The target is a nucleotidyltransferase substrate binding protein of the HI0074 family, from Thermobacillus.

Target sequence: MHRGHVGQDGILGKKLEQLSNGVNRLREALLAEGLPEDMKRDAVIQRFEFCFESAWKTLKAWLRDEGIETASPKSALREAYKLGWLGQDPDPWYQMLTDRNLTSHVYNEEMAAAIYANIRSCYANLLAELVDRLGENFDDA

Starting minibinder sequence: SVADLSPEERAESKAFAERIMKNFDKALKKETDPDTRQKILALKEIFKHLVIAGVVAREILDNPKEYFGPEFAEFLKEPVGAKLKFLLLQ

Modelled complex:
Amino acid sequence: MHRGHVGQDGILGKKLEQLSNGVNRLREALLAEGLPEDMKRDAVIQRFEFCFESAWKTLKAWLRDEGIETASPKSALREAYKLGWLGQDPDPWYQMLTDRNLTSHVYNEEMAAAIYANIRSCYANLLAELVDRLGENFDDA
Amino acid sequence: SVADLSPEERAESKAFAERIMKNFDKALKKETDPDTRQKILALKEIFKHLVIAGVVAREILDNPKEYFGPEFAEFLKEPVGAKLKFLLLQ
């Protein structure tokens, strides 16, 4: 049974699918075995960068469909939080944004390891929860 | 770098960093403005990672443009940011 939203739902659905695929690739890197730890860490951080970019662009497109224009990751996160798309606590999302920006300025291996640990323990789960939450709303539309 | 410090100096730098982190948390508990809270969160996260990387904590706070960047250095000069810096050093 098809919904009545064909064109715009197609664009929003493609954005969500791209984000979901990015999350899956990030999870695969986190589960990888048999690699030197620095190679695994670099792969995880690189996939996190793409996954975060995809996440905020998905939020931007979905917010625009709600009549809300956003021009930055920070504003997209703020508006998504107001709509309940990020859950109850926005602080880990703002920490994620900060760490994403730091991936371009990693000082040394200890800093890279700390960002990696945050991705593993927190950010990958937040991104997966966003996919699930938006997916539920998309199907209900 | 903390690698250049004596063991005693390293212990003092670690204690200072821990006090700064606690004071970030105190500032966040009291701050209600969403934009200011976001800036405090970002400064806290940057400070934490730089300390993990081995940057001496007092050098980070003494050189905000170098370690936090020009936009955050400007924030720390404004009244609300100057108040934050004062609170961090308590």

Every structure and every change in binding described here is a computed prediction, and none has been measured.

What does I46V do in helix 2 of the starting binder? It is expected to hurt. I46 rests against the target's L102, whereas the valine mutant cannot be placed on the target with confidence. Valine is one carbon shorter and may not reach that hydrophobic partner. The starting design remains the parent, meaning the best design so far, on which each mutant is built and against which it is judged.

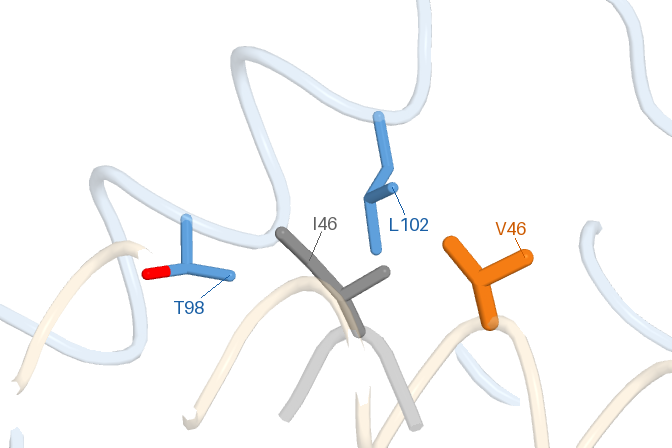
I46V beside target residues T98 and L102, with the old side chain in gray, the new one in orange and the target's residues in blue. Each close-up shows one of several predicted models, with close polar atoms joined by dashes; some don't hold up in repeat predictions, and the text doesn't count them.

How does P34L, early in helix 2, compare with the parent? This mutation is computed to be strongly favorable. Proline has no lasting contact with the target, while leucine lies against the target's R78 and Y94, and the binder's L41 now meets Y94 too. A longer nonpolar side chain probably makes use of the tyrosine ring and the hydrocarbon stem of the arginine. P34L is carried forward.

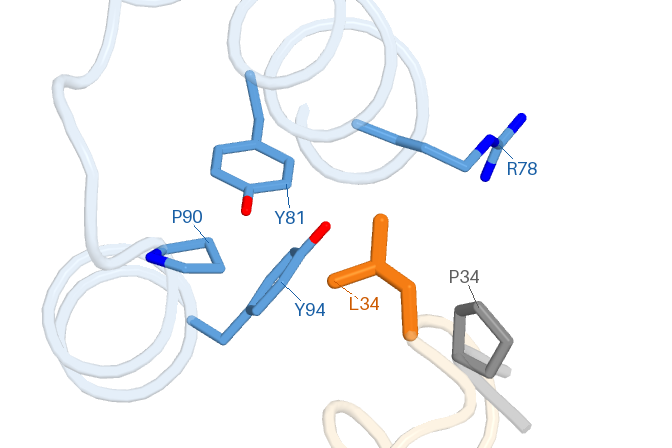
P34L with target residues R78, Y81, P90 and Y94.

What follows from R37K, which exchanges one positive residue for another in helix 2? It is expected to hurt badly. R37 forms a salt bridge with the target's D91, and with lysine no reliable complex emerges. Charge alone seems insufficient here, perhaps because arginine reaches farther and can offer a carboxylate paired hydrogen bonds. The parent keeps R37.

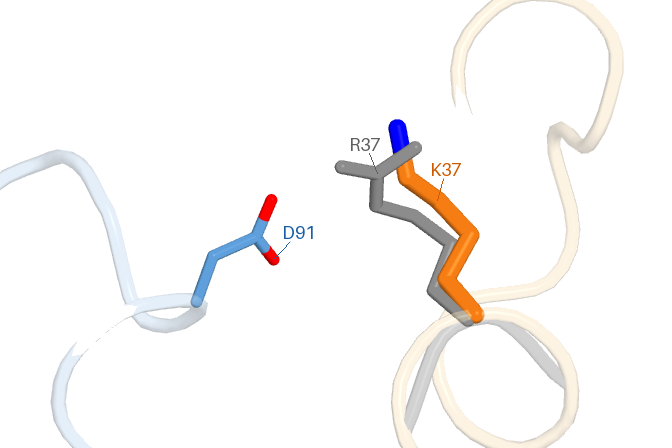
R37K near the target's D91, with the mutant laid onto the parent's pose.

How does the binder fare with E45D, in the middle of helix 2? The change is computed to be unfavorable. E45 touches the target's Q95, T98 and D99 and hydrogen bonds to its N118. Aspartate rests only on T98, yet its negative charge is still close to that of D99. The shorter acid apparently gives up useful contacts without escaping the repulsion, and E45 stays.

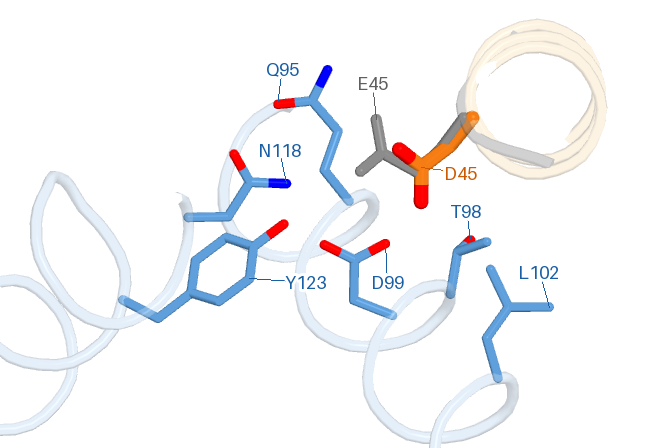
E45D among target residues Q95, T98, D99 and N118.

What happens when Q38M and E45Y are made together in helix 2? The pair is expected to hurt considerably and is set aside. M38 meets the target's K74 and Y94, as glutamine does. Y45 hydrogen bonds to the target's Q95 and still touches T98, but lacks the bond to N118. Farther along, the binder's I46 loses the target's T98 and L102, and its V55 loses the target's Y107. The bulky ring may displace the helix, although this mutant alone cannot separate the two mutations.

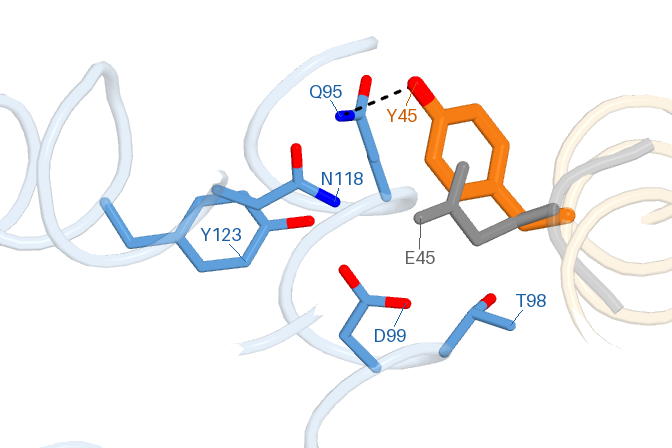
E45Y with target residues Q95, T98, D99, N118 and Y123.

What is the effect of A53K, near the end of helix 2? It is computed to be highly unfavorable. A53 nestles against the target's Y107 and M111, and its backbone hydrogen bonds to the target's N108. The lysine mutant has no dependable bound arrangement. A long, charged side chain probably does not fit where the backbone comes so close, and alanine is retained.

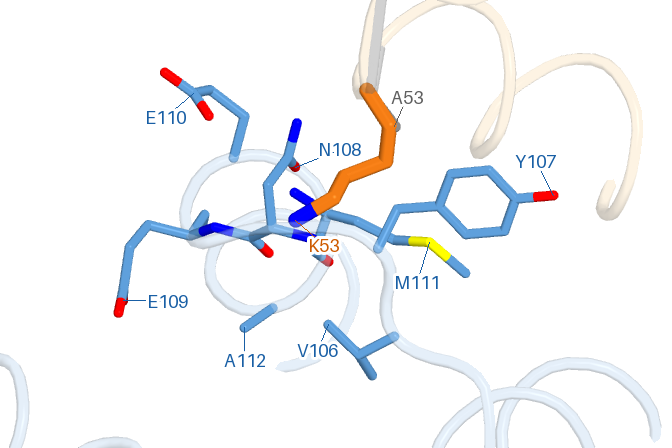
A53K superimposed on the parent's pose, beside target residues including Y107, N108, E110 and M111.

Where does A42N, also in helix 2, leave the design? It is expected to hurt a great deal. A42 only grazes the target's T98, yet with asparagine the binder's position on the target becomes uncertain. A light contact need not mean spare room: a larger, polar group may be crowded here or lack a hydrogen bond partner. The parent is unchanged.

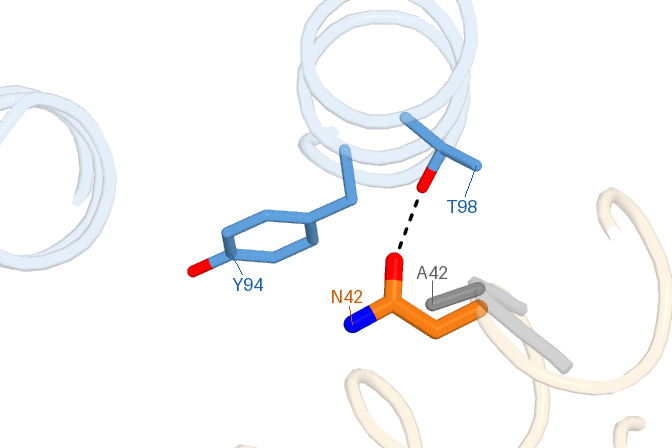
A42N next to the target's Y94 and T98.

What comes of combining I20V in helix 1 with F86A in helix 6? Together they are expected to help. Both side chains shrink, and neither position has a persistent target contact before or after. The one difference at the interface is that the binder's A53 no longer touches the target's M111, so the contacts do not explain the gain. Neither mutation can be credited alone, and both pass into the new parent.

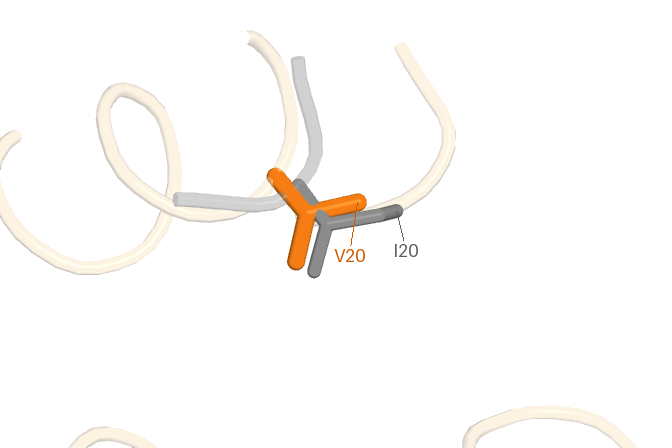
I20V, with no target residue close enough to be drawn.

How does this parent respond to E45D together with I52V, both in helix 2? The combination is computed to be very unfavorable and is not kept. D45 again loses the hydrogen bond to the target's N118 while staying near the like charge of D99. I52 spans the target's E110 and A114, but valine reaches only E110. Lost reach at both sites is a plausible cause, though the share due to I52V is not isolated.

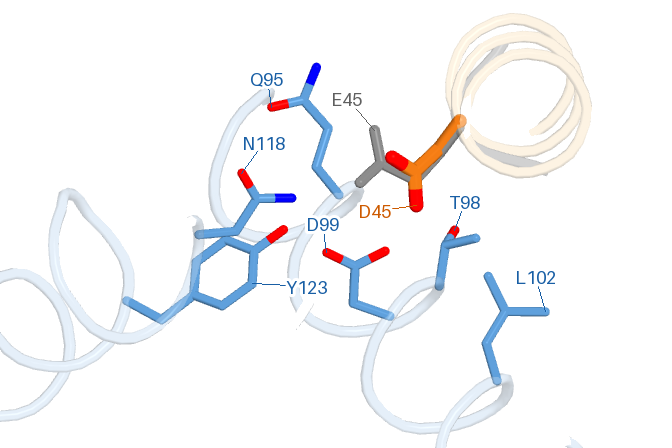
E45D with target residues Q95, T98, D99, L102, N118 and Y123.

What does L41V in helix 2 bring? It is expected to help greatly. L41 lies against the target's D91 and Y94, and valine keeps both while adding Q95. The binder's R37 also now presses against D91, in addition to forming its salt bridge. The more compact side chain may let this stretch of helix settle closer to the target. This mutant becomes the parent.

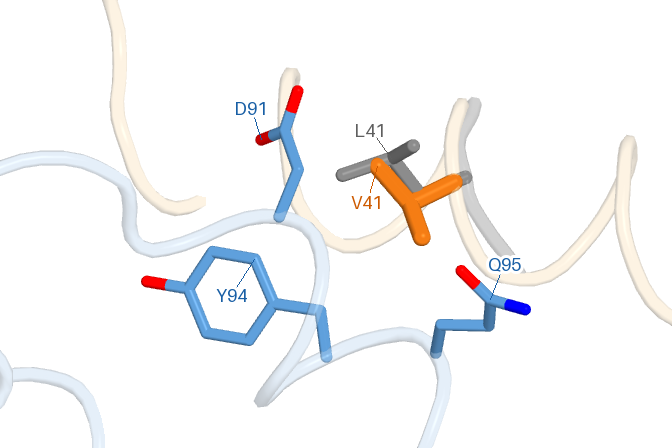
L41V beside target residues D91, Y94 and Q95.

What if E45K reverses the charge in the middle of helix 2? The reversal is computed to be strongly unfavorable. In this parent, E45 hydrogen bonds to the target's Q95 and N118, despite sitting near the acidic D99. Lysine might seem a natural partner for D99, but the mutant yields no trustworthy placement. The hydrogen bonds that glutamate accepts probably outweigh the repulsion, and E45 remains.

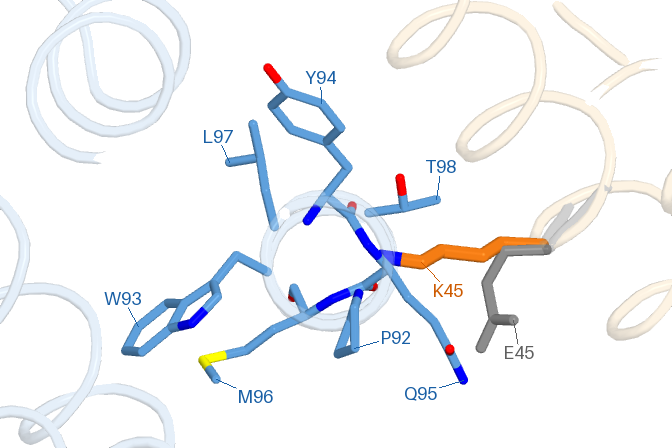
E45K overlaid on the parent's pose, with target residues including Y94, Q95 and T98.

How do L28F in helix 1 and V41Y in helix 2 perform as a pair? They are expected to hurt severely. L28 just brushes the target's D91, while V41 sits among its D91, Y94 and Q95. With both aromatic rings present, the complex cannot be modelled with confidence. Crowding at position 41 would agree with the advantage of valine over leucine, but L28F may also contribute. Neither is adopted.

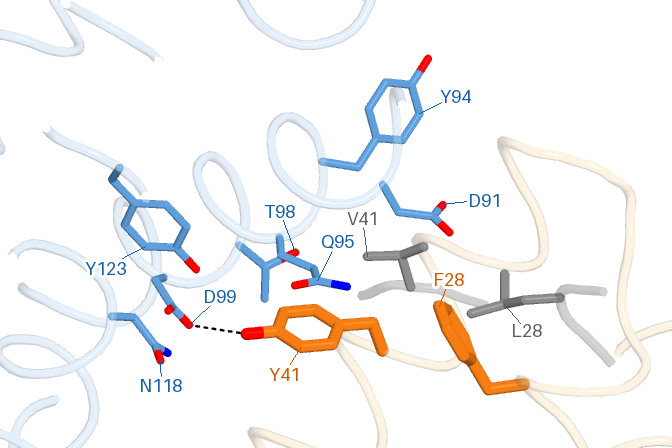
V41Y and L28F with target residues including D91, Y94, Q95 and T98.

What does L34F do at the early end of helix 2? It is computed to be unfavorable. In the current parent, L34 contacts the target's R78, Y81 and K82. Phenylalanine keeps R78 and Y81 and trades K82 for P90 and Y94. Meanwhile, the salt bridge from the binder's D35 to R78 disappears, as does the contact between the binder's I46 and the target's L102. Fitting the ring may shift the helix at their expense, and leucine stays.

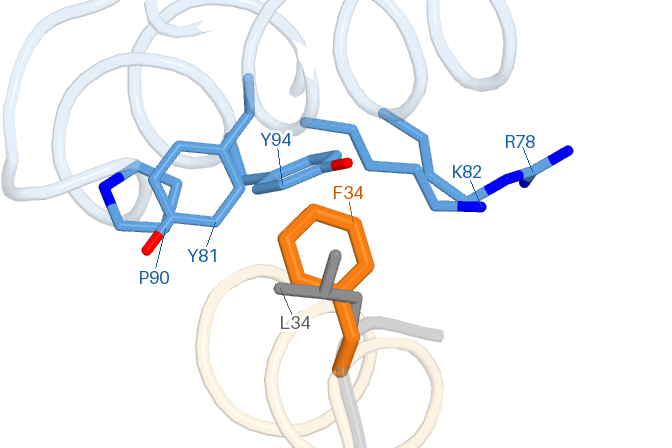
L34F among target residues R78, Y81, K82, P90 and Y94.

How does Q38M in helix 2 behave on its own? It is computed to be roughly neutral. Methionine lies along the target's K74 and Y94 just as glutamine does, although the binder's V55 loses touch with the target's Y107. Side chain length seems to matter more than polarity here. The result also suggests that E45Y is the main liability when the two are paired, though that mutant has a different parent. Q38 is retained.

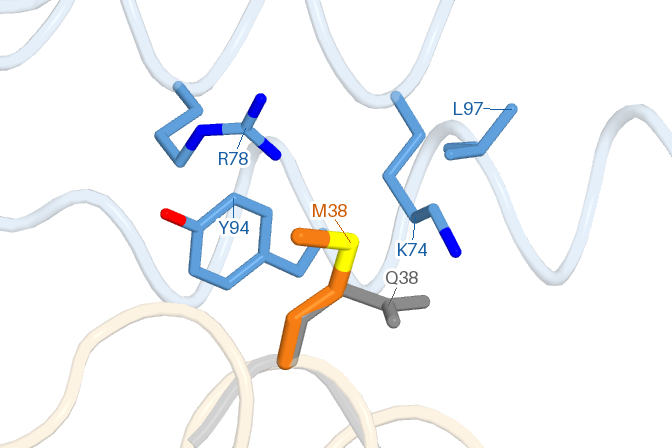
Q38M with target residues K74, R78, Y94 and L97.

What is the outcome of H49Y, in the later part of helix 2? It is expected to hurt. H49 hydrogen bonds to the target's D99 and fits against its L102, M111, A114 and I115. Tyrosine preserves these and adds a hydrogen bond to the target's N118. However, the binder's I46 parts from the target's T98 and L102, and its R37 loses close packing with D91. The longer side chain may prop the helix away, costing more than it gains locally. The parent keeps histidine.

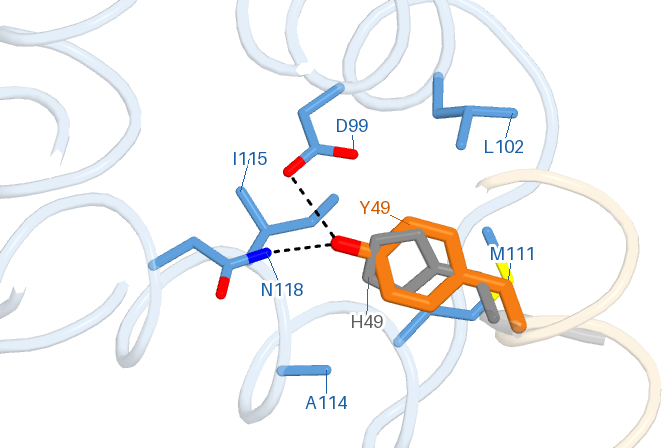
H49Y surrounded by target residues D99, L102, M111, A114, I115 and N118.

How does R37K fare now that valine occupies position 41, one helical turn away? It is again computed to be highly unfavorable. Here R37 both presses against the target's D91 and forms a salt bridge with it, while the lysine mutant finds no convincing position. The same result in two parents strengthens the inference that arginine's shape matters, and R37 stays.

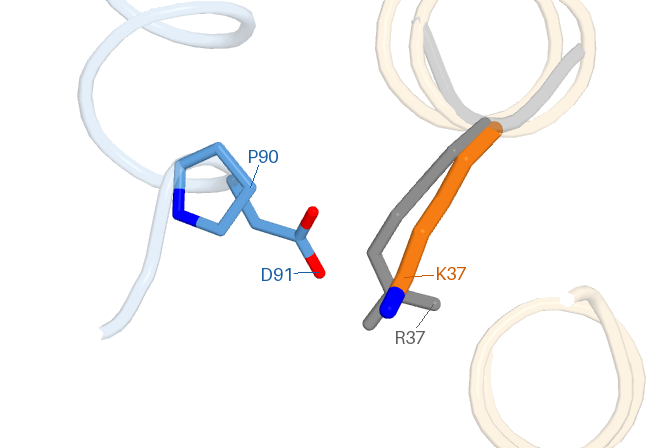
R37K laid onto the parent's pose, near the target's P90 and D91.

What happens when E45H puts a histidine in the middle of helix 2? The mutation is expected to hurt and is not carried forward. H45 still touches the target's Q95, T98 and D99, but it hydrogen bonds to D99 and Y123 instead of Q95 and N118. The binder's H49 gains packing against D99, while its I46 loses the target's L102. Removing the like charge apparently does not make up for the loss of glutamate's bonds and the neighboring hydrophobic contact.

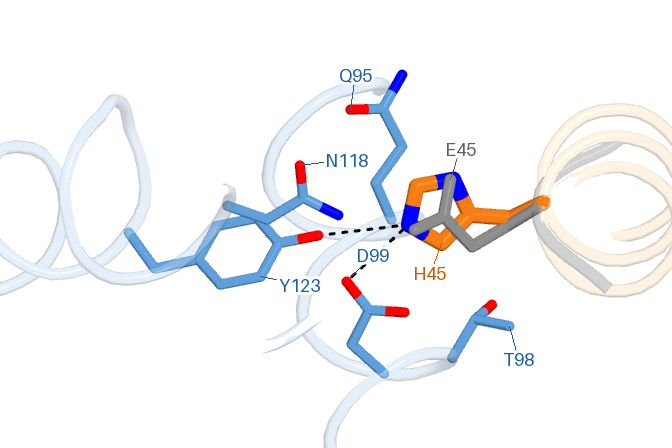
E45H with target residues Q95, T98, D99, N118 and Y123.

The best design of the series carries I20V, P34L, L41V and F86A. It is predicted to bind far better than the starting design, and its interface is modelled with confidence.

Final sequence: SVADLSPEERAESKAFAERVMKNFDKALKKETDLDTRQKIVALKEIFKHLVIAGVVAREILDNPKEYFGPEFAEFLKEPVGAKLKALLLQ

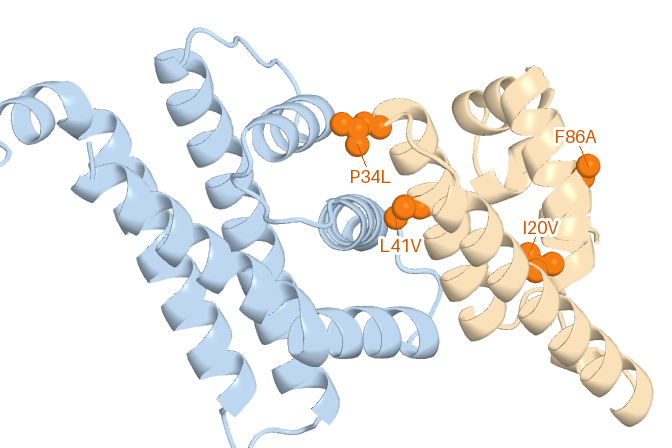
The whole final complex, with the target in pale blue, the binder in pale orange and the side chains that differ from the start as orange spheres.

Against this target, the predictions favor a binder that makes nearly all its contacts through helix 2. At the early end, they favor leucine at 34, rather than proline or phenylalanine, against the target's R78, Y81 and K82, with the binder's D35 forming a salt bridge to R78. Position 37 calls for arginine opposite the target's D91, and lysine is a poor substitute. Position 38 accepts glutamine or methionine along the target's K74 and Y94.

In the middle, compact side chains are preferred, with valine at 41 and alanine at 42. Glutamate at 45, bonded to the target's Q95 and N118, ranks above every alternative tried despite the nearby D99, and isoleucine at 46 reaches the target's T98 and L102. Toward the far end, the favored design has histidine at 49 between the target's D99 and a hydrophobic patch, isoleucine at 52 on the target's E110 and A114, and alanine at 53 close to its Y107 and N108. The binder's V55 also meets Y107 from the following loop. Away from the interface, V20 and A86 are supported only as a pair.

The predictions argue against shortening binder residues 45 and 46, enlarging 42, 49 or 53, and choosing a residue by charge alone. They also disfavor larger rings that gain contacts locally while others, especially that of the binder's I46 with the target's L102, are lost along the helix.